The target was an XRE-family DNA-binding transcriptional regulator from Bacillales.

Target sequence: MVEMDNVLLICNLRELLSRKNISANKLSHDINERRSTINDLINNKQMDKRQIPARLIAKICIYLDVSPSDLFEIGYNIEKMKNITD

Starting antibody Fv, with VH and VL each numbered sequentially: VH: QVQLQQSGPRLVRPSQTLSLTCAISGDSVSNSIFHWSWIRQSPSRGLEWLGRTRYFSRWRNKYAVSVESRITVNPDTSRNQFTLQLNSVTPEDTALYYCARLLLITIGSFLILYWGQGTLVTVSS VL: QSALTQPASVSGSPGQSITISCTGTSSNIGDGNYVHWYQQHPDKAPKVLLYEDSKRASGVSSRFSGSKSGNTASLTISGLQAEDQADYHCQSGDDGNRLVFGGGTKLTVL

Modelled complex:
């Protein structure tokens, strides 16, 4: 069906922050994380290779009052999805 | 090969509910890779995304702001289909309705891979 | 009104190049969201032409190219041919993970 190497984790942090009217600055300050770390998640930088610390996930979820399943979705690298457009 | 086959009435009266069905062959509506969506097209508004459903551990729905108070997209795994229900229609809801299979590539980016054949629905007295 | 702005119509002669623009805002294209392009011939459903700003779908001629800068994406068709006469739609996403479309562009080949 789909090769596992084509699977991507997609972070919904941008939508969650917008919905709750919280800036990236405020999040990074209040959970004591680097601004660059938060911005990389918002922009989904290098999600094919990124390792996300479990504590970071927990801190974001607690702060925003969401579950991990609200924070993430599954996406796909379409260039390697053979036969999906046939 | 994936195919999307639409069915439903072509004439609906104002204040009634528009209901359309999209039957899926070559894939499962519960395939967690894809999102299942309704899109409509009119001369005055062009293409307009209405809403989607997706199974990932549970069913998850998202709707366009313009219709979110009136719309429901329902999956049916036993018949391998999904339906559009749009309540309280007006002539402004007259359009060519499509079902579609979407792929989420990254945050903020859905690609529309397959479209149904289209159903022209007229809302008129 | 559509969230993305496209010219209503564009025309060109066989062999010429044309460009169709698609302009959004900082909340959709300007957020870095991909732009996809769909080609729609009369009485048919749209189909993917370009995806991820510039990648061609399977079987699409290299005459079709795409680019994006700031809030604006562009579709360029070189070596215009009669069969290119169709409607062209751009599509992106917004910061609420919703799909947004342009109003569509009718291309006429003279």
């Amino acid at each position: 069906m789909v090769e596992m190497d084509n699977v991507l984790l997609i972070c919904n942090l941008r939508e969650l922050l917008s919905r709750k009217n919280i800036s990236a600055n405020k999040l990074s300050h209040d959970i004591n994380e680097r601004r660059s770390t938060i911005n990389d998640l918002i922009n989904n930088k290098q999600m094919d290779k990124r390792q996300i610390p479990a504590r970071l996930i927990a801190k974001i979820c607690i702060y925003l009052d969401v579950s991990p399943s609200d924070l993430f979705e599954i996406g796909y690298n379409i260039e390697k999805m053979k036969n999906i457009t046939d | 090969q994936v195919q999307l086959q639409q069915s439903g009435p072509r004439l609906v009266r104002p204040s009634q509910t528009l209901s359309l069905t999209c039957a899926i062959s070559g894939d499962s509506v519960s395939n967690s890779i894809f999102h299942w969506s309704w899109i409509r097209q009119s001369p005055s508004r062009g293409l307009e995304w209405l809403g989607r459903t997706r199974y990932f551990s549970r069913w998850r729905n998202k709707y366009a702001v313009s219709v979110e108070s009136r719309i429901t997209v329902n999956p049916d795994t036993s018949r391998n289909q999904f339906t559009l229900q749009l309540n309280s229609v007006t002539p402004e809801d007259t359009a060519l309705y499509y079902c579609a299979r979407l792929l989420l590539i990254t945050i903020g980016s859905f690609l529309i891979l397959y479209w149904g054949q289209g159903t022209l629905v007229t809302v008129s007295s | 009104q559509s969230a993305l702005t496209q010219p209503a119509s564009v025309s060109g002669s066989p062999g010429q190049s044309i460009t169709i623009s698609c302009t959004g805002t900082s909340s959709n294209i300007g957020d870095g969201n991909y732009v996809h392009w769909y080609q729609q011939h009369p009485d048919k459903a749209p189909k993917v032409l370009l995806y991820e700003d510039s990648k061609r779908a399977s079987g699409v001629s290299s005459r079709f190219s795409g680019s994006k800068s700031g809030n604006t994406a562009s579709l360029t068709i070189s070596g215009l041919q009669a069969e290119d006469q169709a409607d062209y739609h751009c599509q992106s996403g917004d910061d609420g993970n919703r799909l947004v479309f342009g109003g569509g562009t009718k291309l006429t080949v003279l």

Every structure and effect on binding reported here came from computation rather than experiment.

Round 1 combined VH Ile33→Pro, Arg58→Val and Ile105→Leu, one in each heavy-chain CDR. The starting Fv could not be placed reliably on the target, so the original contacts were unknown. Relative to the start, the variant was predicted to bind worse. Its placement was also uncertain, and the start remained the working design.

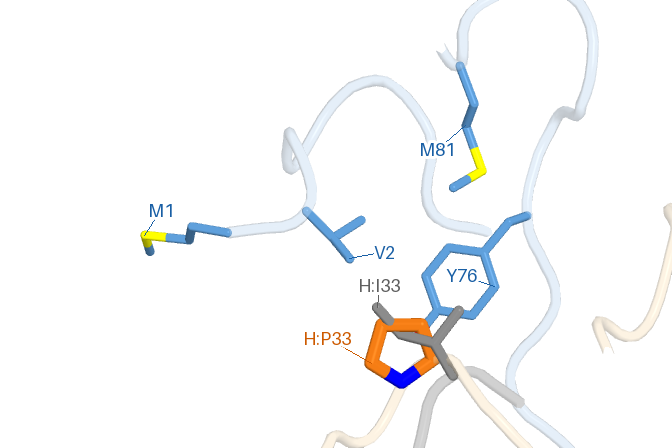
VH Ile33→Pro, with the old side chain gray, the new one orange, and target Met1, Val2, Tyr76 and Met81 blue. Throughout, dashed lines are the polar contacts of just the one model drawn; the text counts only contacts that most of the models share.

Round 2 tested VH Arg60→Tyr in CDR-H2. This variant was expected to bind the target worse and was discarded. The mutation removed a positive charge and added a ring, but no dependable structure showed whether either mattered.

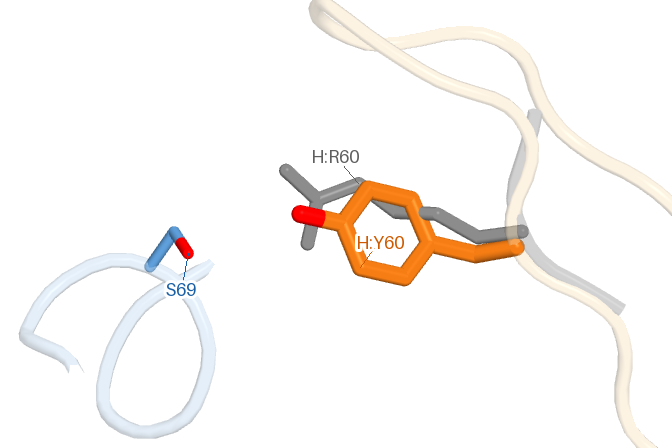
VH Arg60→Tyr with target Ser69.

Round 3 introduced VH Ile33→Lys in CDR-H1 with VH Thr106→Ser and Leu113→Val in CDR-H3. Judged against the working design, the predicted hold was neither firmer nor looser. The binding mode stayed unresolved, and the mutations were not kept.

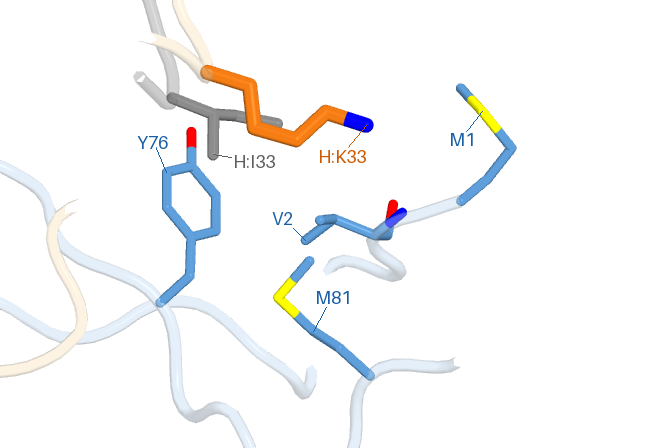
VH Ile33→Lys with target Met1, Val2, Tyr76 and Met81.

Round 4 removed an aromatic framework side chain through VL Tyr51→Val. The prediction was no real gain or loss, so the tyrosine stayed. Contacts still could not be assigned.

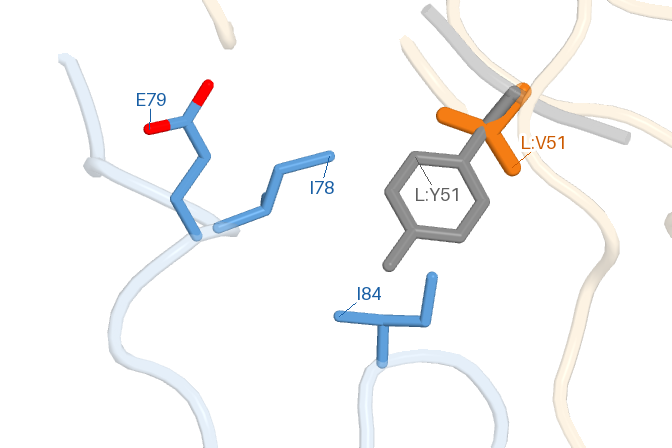
VL Tyr51→Val with target Ile78, Glu79 and Ile84.

Round 5 paired VH Arg60→Lys in CDR-H2 with VL Asn33→Asp in CDR-L1. Our model estimated that the pair greatly boosted binding, and it became the working design. The Fv now had a defined position, in which VH Lys60 grazed target Ser69 and VL Asp33 made no consistent contact. These sparse contacts did not explain the gain, and neither mutation could be credited alone.

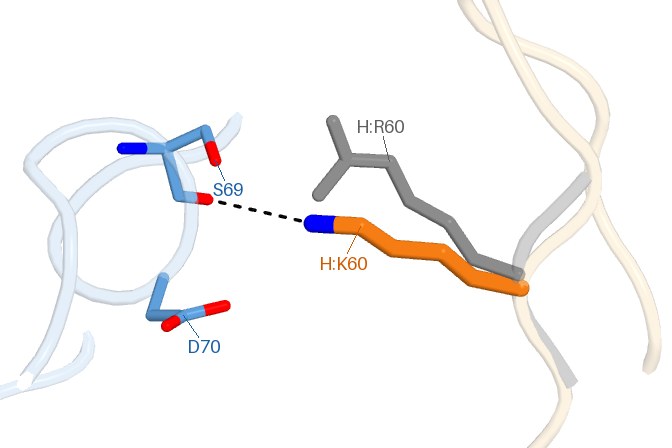
VH Arg60→Lys with target Ser69 and Asp70.

Round 6 made VH Leu113→Val and Tyr114→Phe in CDR-H3, where the leucine rested against target Ile84 and the tyrosine skimmed target Asp86. Following these mutations, the target was expected to be bound about as well as before, and neither was retained. The valine reached target Ile84 and Thr85, and the phenylalanine lay against Asp86. Losses elsewhere may have offset this: the backbone hydrogen bond from VH Thr106 to target Tyr76, and the contacts of VL Tyr51 and Ser58 with target Thr85.

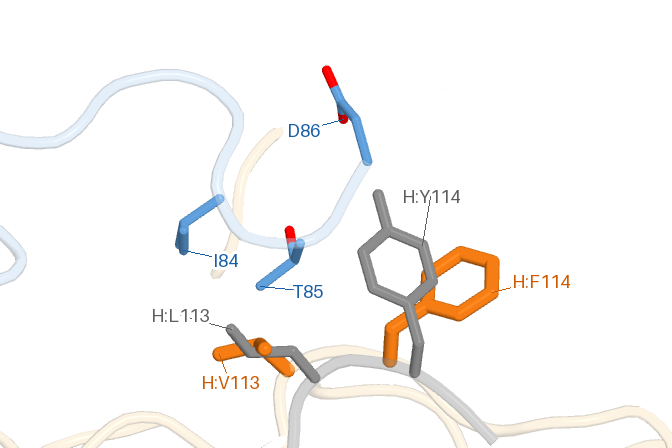
VH Leu113→Val and Tyr114→Phe with target Ile84, Thr85 and Asp86.

Round 7 combined VH Arg54→Asp, VH Leu113→Thr and VL Ser58→His. The CDR-H2 arginine had formed a salt bridge with target Glu73, the leucine had touched target Ile84, and the CDR-L2 serine had hydrogen-bonded to target Thr85 and Asp86. Relative to the working design, the variant was predicted to bind worse and was set aside. The threonine met target Ile84 and Thr85, and CDR-H3 gained other contacts, but the salt bridge and the serine's bonds disappeared. Those polar losses plausibly contributed, although no mutation was isolated.

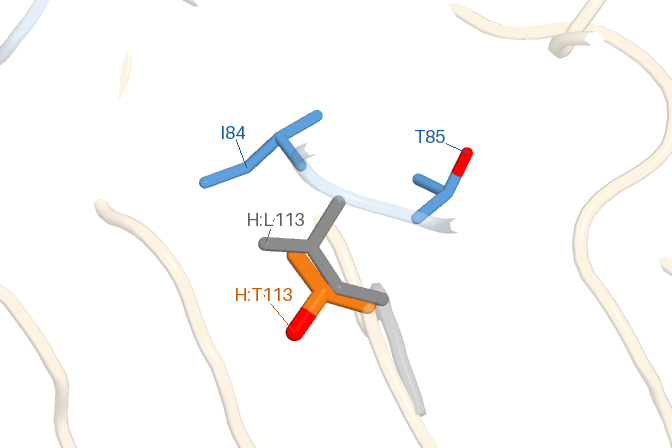
VH Leu113→Thr with target Ile84 and Thr85.

Round 8 tested VH His35→Tyr in CDR-H1, where the histidine hydrogen-bonded to target Glu73. The variant bound much worse, by prediction, and was rejected. Tyrosine preserved the bond, while VL Asp31 lost its packing against target Arg14 and VH Ile107 settled against target Asn44. These modest shifts did not account for so large a decline.

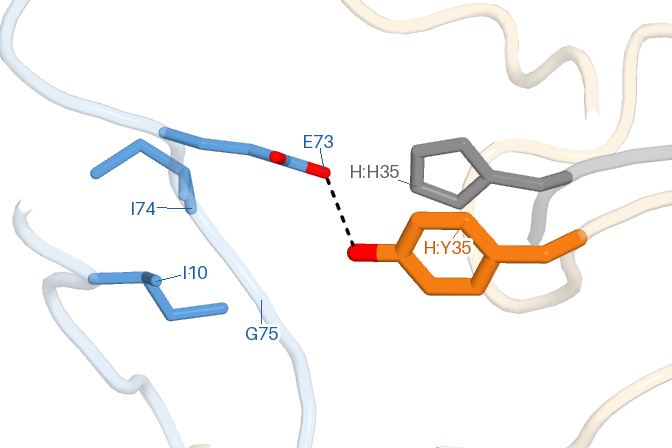
VH His35→Tyr with target Ile10, Glu73, Ile74 and Gly75.

Round 9 paired VH Arg58→Asn in CDR-H2 with VL Ala57→Leu in CDR-L2. The arginine had no stable partner, and the alanine only brushed target Thr85. Judged against the working design, the modelled hold was looser, and both were left out. The leucine pressed against target Ile84 and Thr85, but VH Phe34 and VL Tyr51 lost their respective contacts with those residues, and VH His35 lost its bond to target Glu73. The larger side chain may have displaced useful interactions.

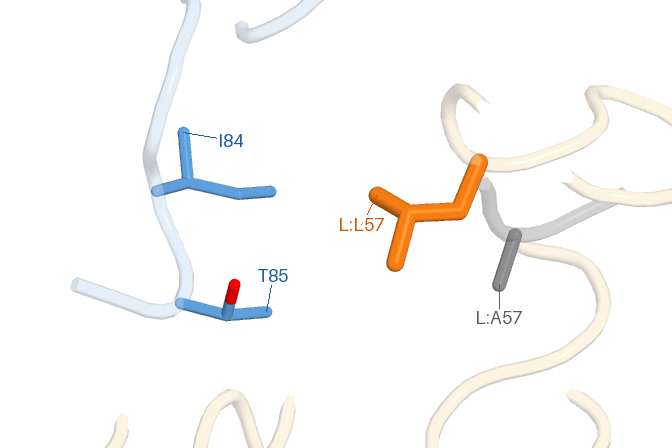
VL Ala57→Leu with target Ile84 and Thr85.

Round 10 made VH Tyr114→Thr and VL Asn97→Asp. The tyrosine had lightly touched target Asp86, while the CDR-L3 asparagine had hydrogen-bonded to target Asn12 and leaned on Glu15. The variant was dropped, with weaker predicted binding. The threonine made no lasting contact, and the aspartate lost the hydrogen bond and put a negative charge beside target Glu15. Repulsion there was a likely contributor.

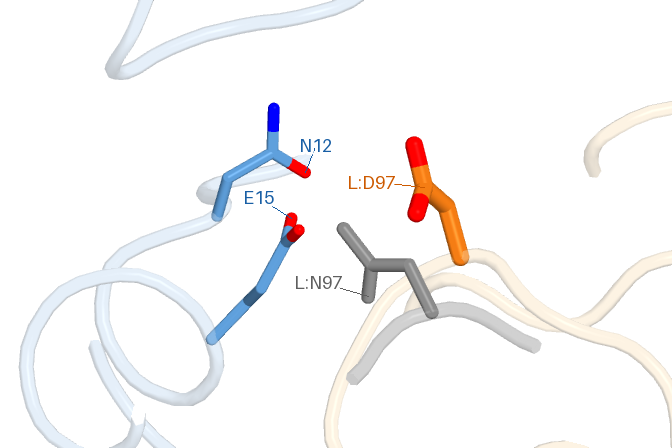
VL Asn97→Asp with target Asn12 and Glu15.

Round 11 tested VH Ile107→Gly in CDR-H3, where isoleucine made only glancing contact with target Ile10, Asn43 and Asn44. Our model estimated that this improved binding, and it entered the working design. Glycine merely grazed target Asn44, but target Arg14 gained a backbone hydrogen bond with VL Asp31 and a salt bridge with VL Asp33. Removing a poorly packed hydrophobic group beside polar residues may have let CDR-L1 seat better.

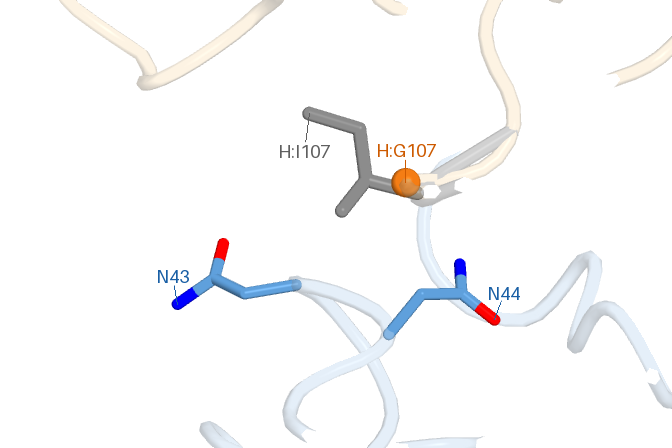
VH Ile107→Gly with target Asn43 and Asn44.

Round 12 made VL Asp31→Glu in CDR-L1. The aspartate had engaged target Arg14 through packing, a salt bridge and a backbone hydrogen bond. Following the mutation, binding was expected to stay about the same, and aspartate was retained. Glutamate kept only the backbone bond, suggesting that this particular salt bridge added little.

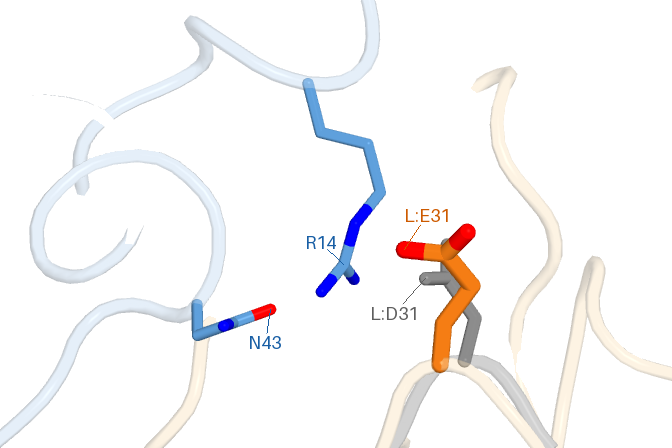
VL Asp31→Glu with target Arg14 and Asn43.

Round 13 tested VH Leu113→Tyr, enlarging the side chain that lay against target Ile84. Relative to the working design, its computed binding was weaker, and it was not adopted. Tyrosine spanned target Ile78, Ile84 and Thr85, but VL Ser58 lost its hydrogen bonds to target Thr85 and Asp86. The ring may have nudged the target's C-terminal tail away from CDR-L2.

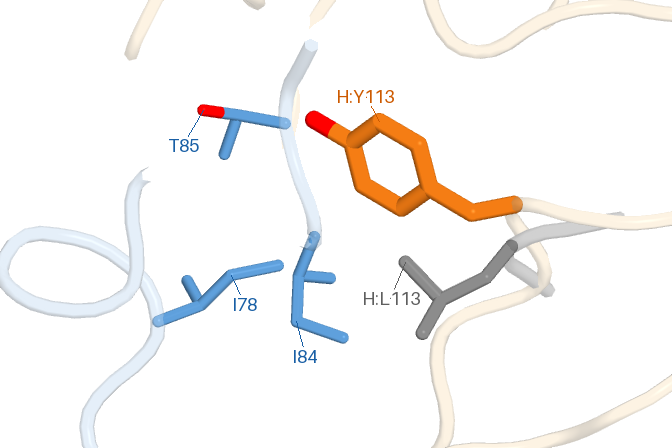
VH Leu113→Tyr with target Ile78, Ile84 and Thr85.

Round 14 combined VH Ile33→Trp, Leu104→Tyr and Leu113→Phe. VH Ile33 had contacted target Val2 and Tyr76, and VH Leu113 target Ile84. VH Leu104, in CDR-H3, had nestled against target strand residues Ile10, Glu73 and Gly75, pairing its backbone with that of Tyr76. The variant was predicted to bind far worse and was discarded. It could no longer be positioned reliably, perhaps because one or more rings were too large for sites that accommodated aliphatic side chains.

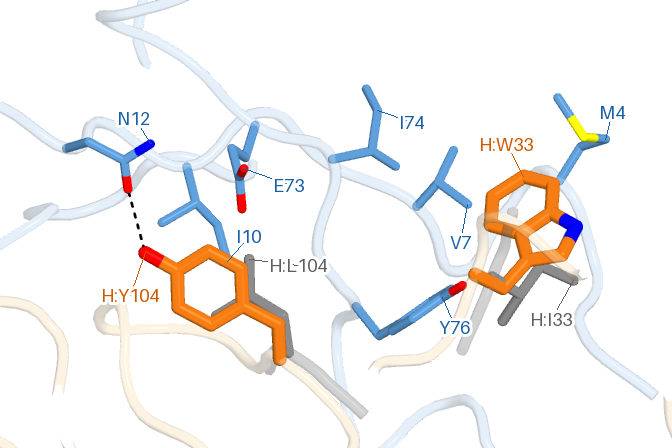
VH Leu104→Tyr and Ile33→Trp with target residues including Ile10, Glu73 and Tyr76.

Round 15 combined VH Ser32→Arg and His35→Tyr in CDR-H1 with VL Gly93→Arg in CDR-L3. The serine and histidine had only skimmed target Tyr76 and Glu73, respectively, and the glycine had no regular partner. Judged against the working design, the predicted hold was firmer, and all three were kept. VH Arg32 formed a salt bridge with target Glu3, and VH Tyr35 hydrogen-bonded to target Glu73. VL Asp31 gained bonds to target Asn43 and Lys45, as did VL Asn97 to target Glu15. Together these may have outweighed the like charges of VL Arg93 and target Arg14 and some lost VH contacts. Since VH His35→Tyr alone had fared badly, its effect may have depended on context or been masked.

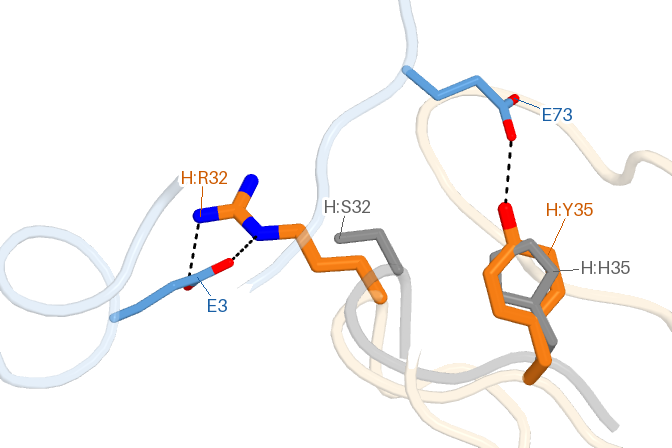
VH Ser32→Arg and His35→Tyr with target Glu3 and Glu73.

The round 15 variant was the best overall, predicted to bind far better than the start. It carried VH Ser32→Arg, His35→Tyr, Arg60→Lys and Ile107→Gly, with VL Asn33→Asp and Gly93→Arg.

Final design: VH: QVQLQQSGPRLVRPSQTLSLTCAISGDSVSNRIFYWSWIRQSPSRGLEWLGRTRYFSRWKNKYAVSVESRITVNPDTSRNQFTLQLNSVTPEDTALYYCARLLLITGGSFLILYWGQGTLVTVSS VL: QSALTQPASVSGSPGQSITISCTGTSSNIGDGDYVHWYQQHPDKAPKVLLYEDSKRASGVSSRFSGSKSGNTASLTISGLQAEDQADYHCQSRDDGNRLVFGGGTKLTVL

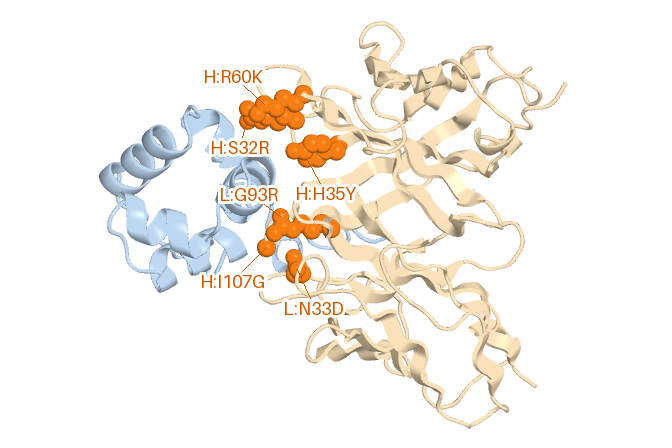
The whole final complex, with the target pale blue, the Fv pale orange and side chains that differ from the start as orange spheres.

The predictions favored a hydrophobic center ringed by complementary charges. At the center, aliphatic VH Leu103, Leu104 and Ile105 covered target Ile10, Gly75, Tyr76, Ile78 and Met81, with backbone pairing to Tyr76, while VH Phe34 and Leu113 held target Ile84. Around it, basic VH Arg32, Lys60 and Lys62 and VL Lys55 met target Glu3, Glu73, Glu15 and Glu79, respectively. Acidic VL Asp33 and Asp95 met target Arg14, and VL Asp31 met target Lys45. The preferred design also had glycine at VH 107 and neutral hydrogen-bonding side chains at VL 58 and 97.

The predictions disfavored tyrosine at VH 60 or 113, and at VH 35 when introduced alone. Evidence from combined mutations also argued against aromatic bulk at VH 33 and 104, larger residues at VL 57 and 58, and acids at VH 54 or VL 97, near target glutamates. Extra packing on the target's tail brought no predicted benefit when existing hydrogen bonds were lost along with it.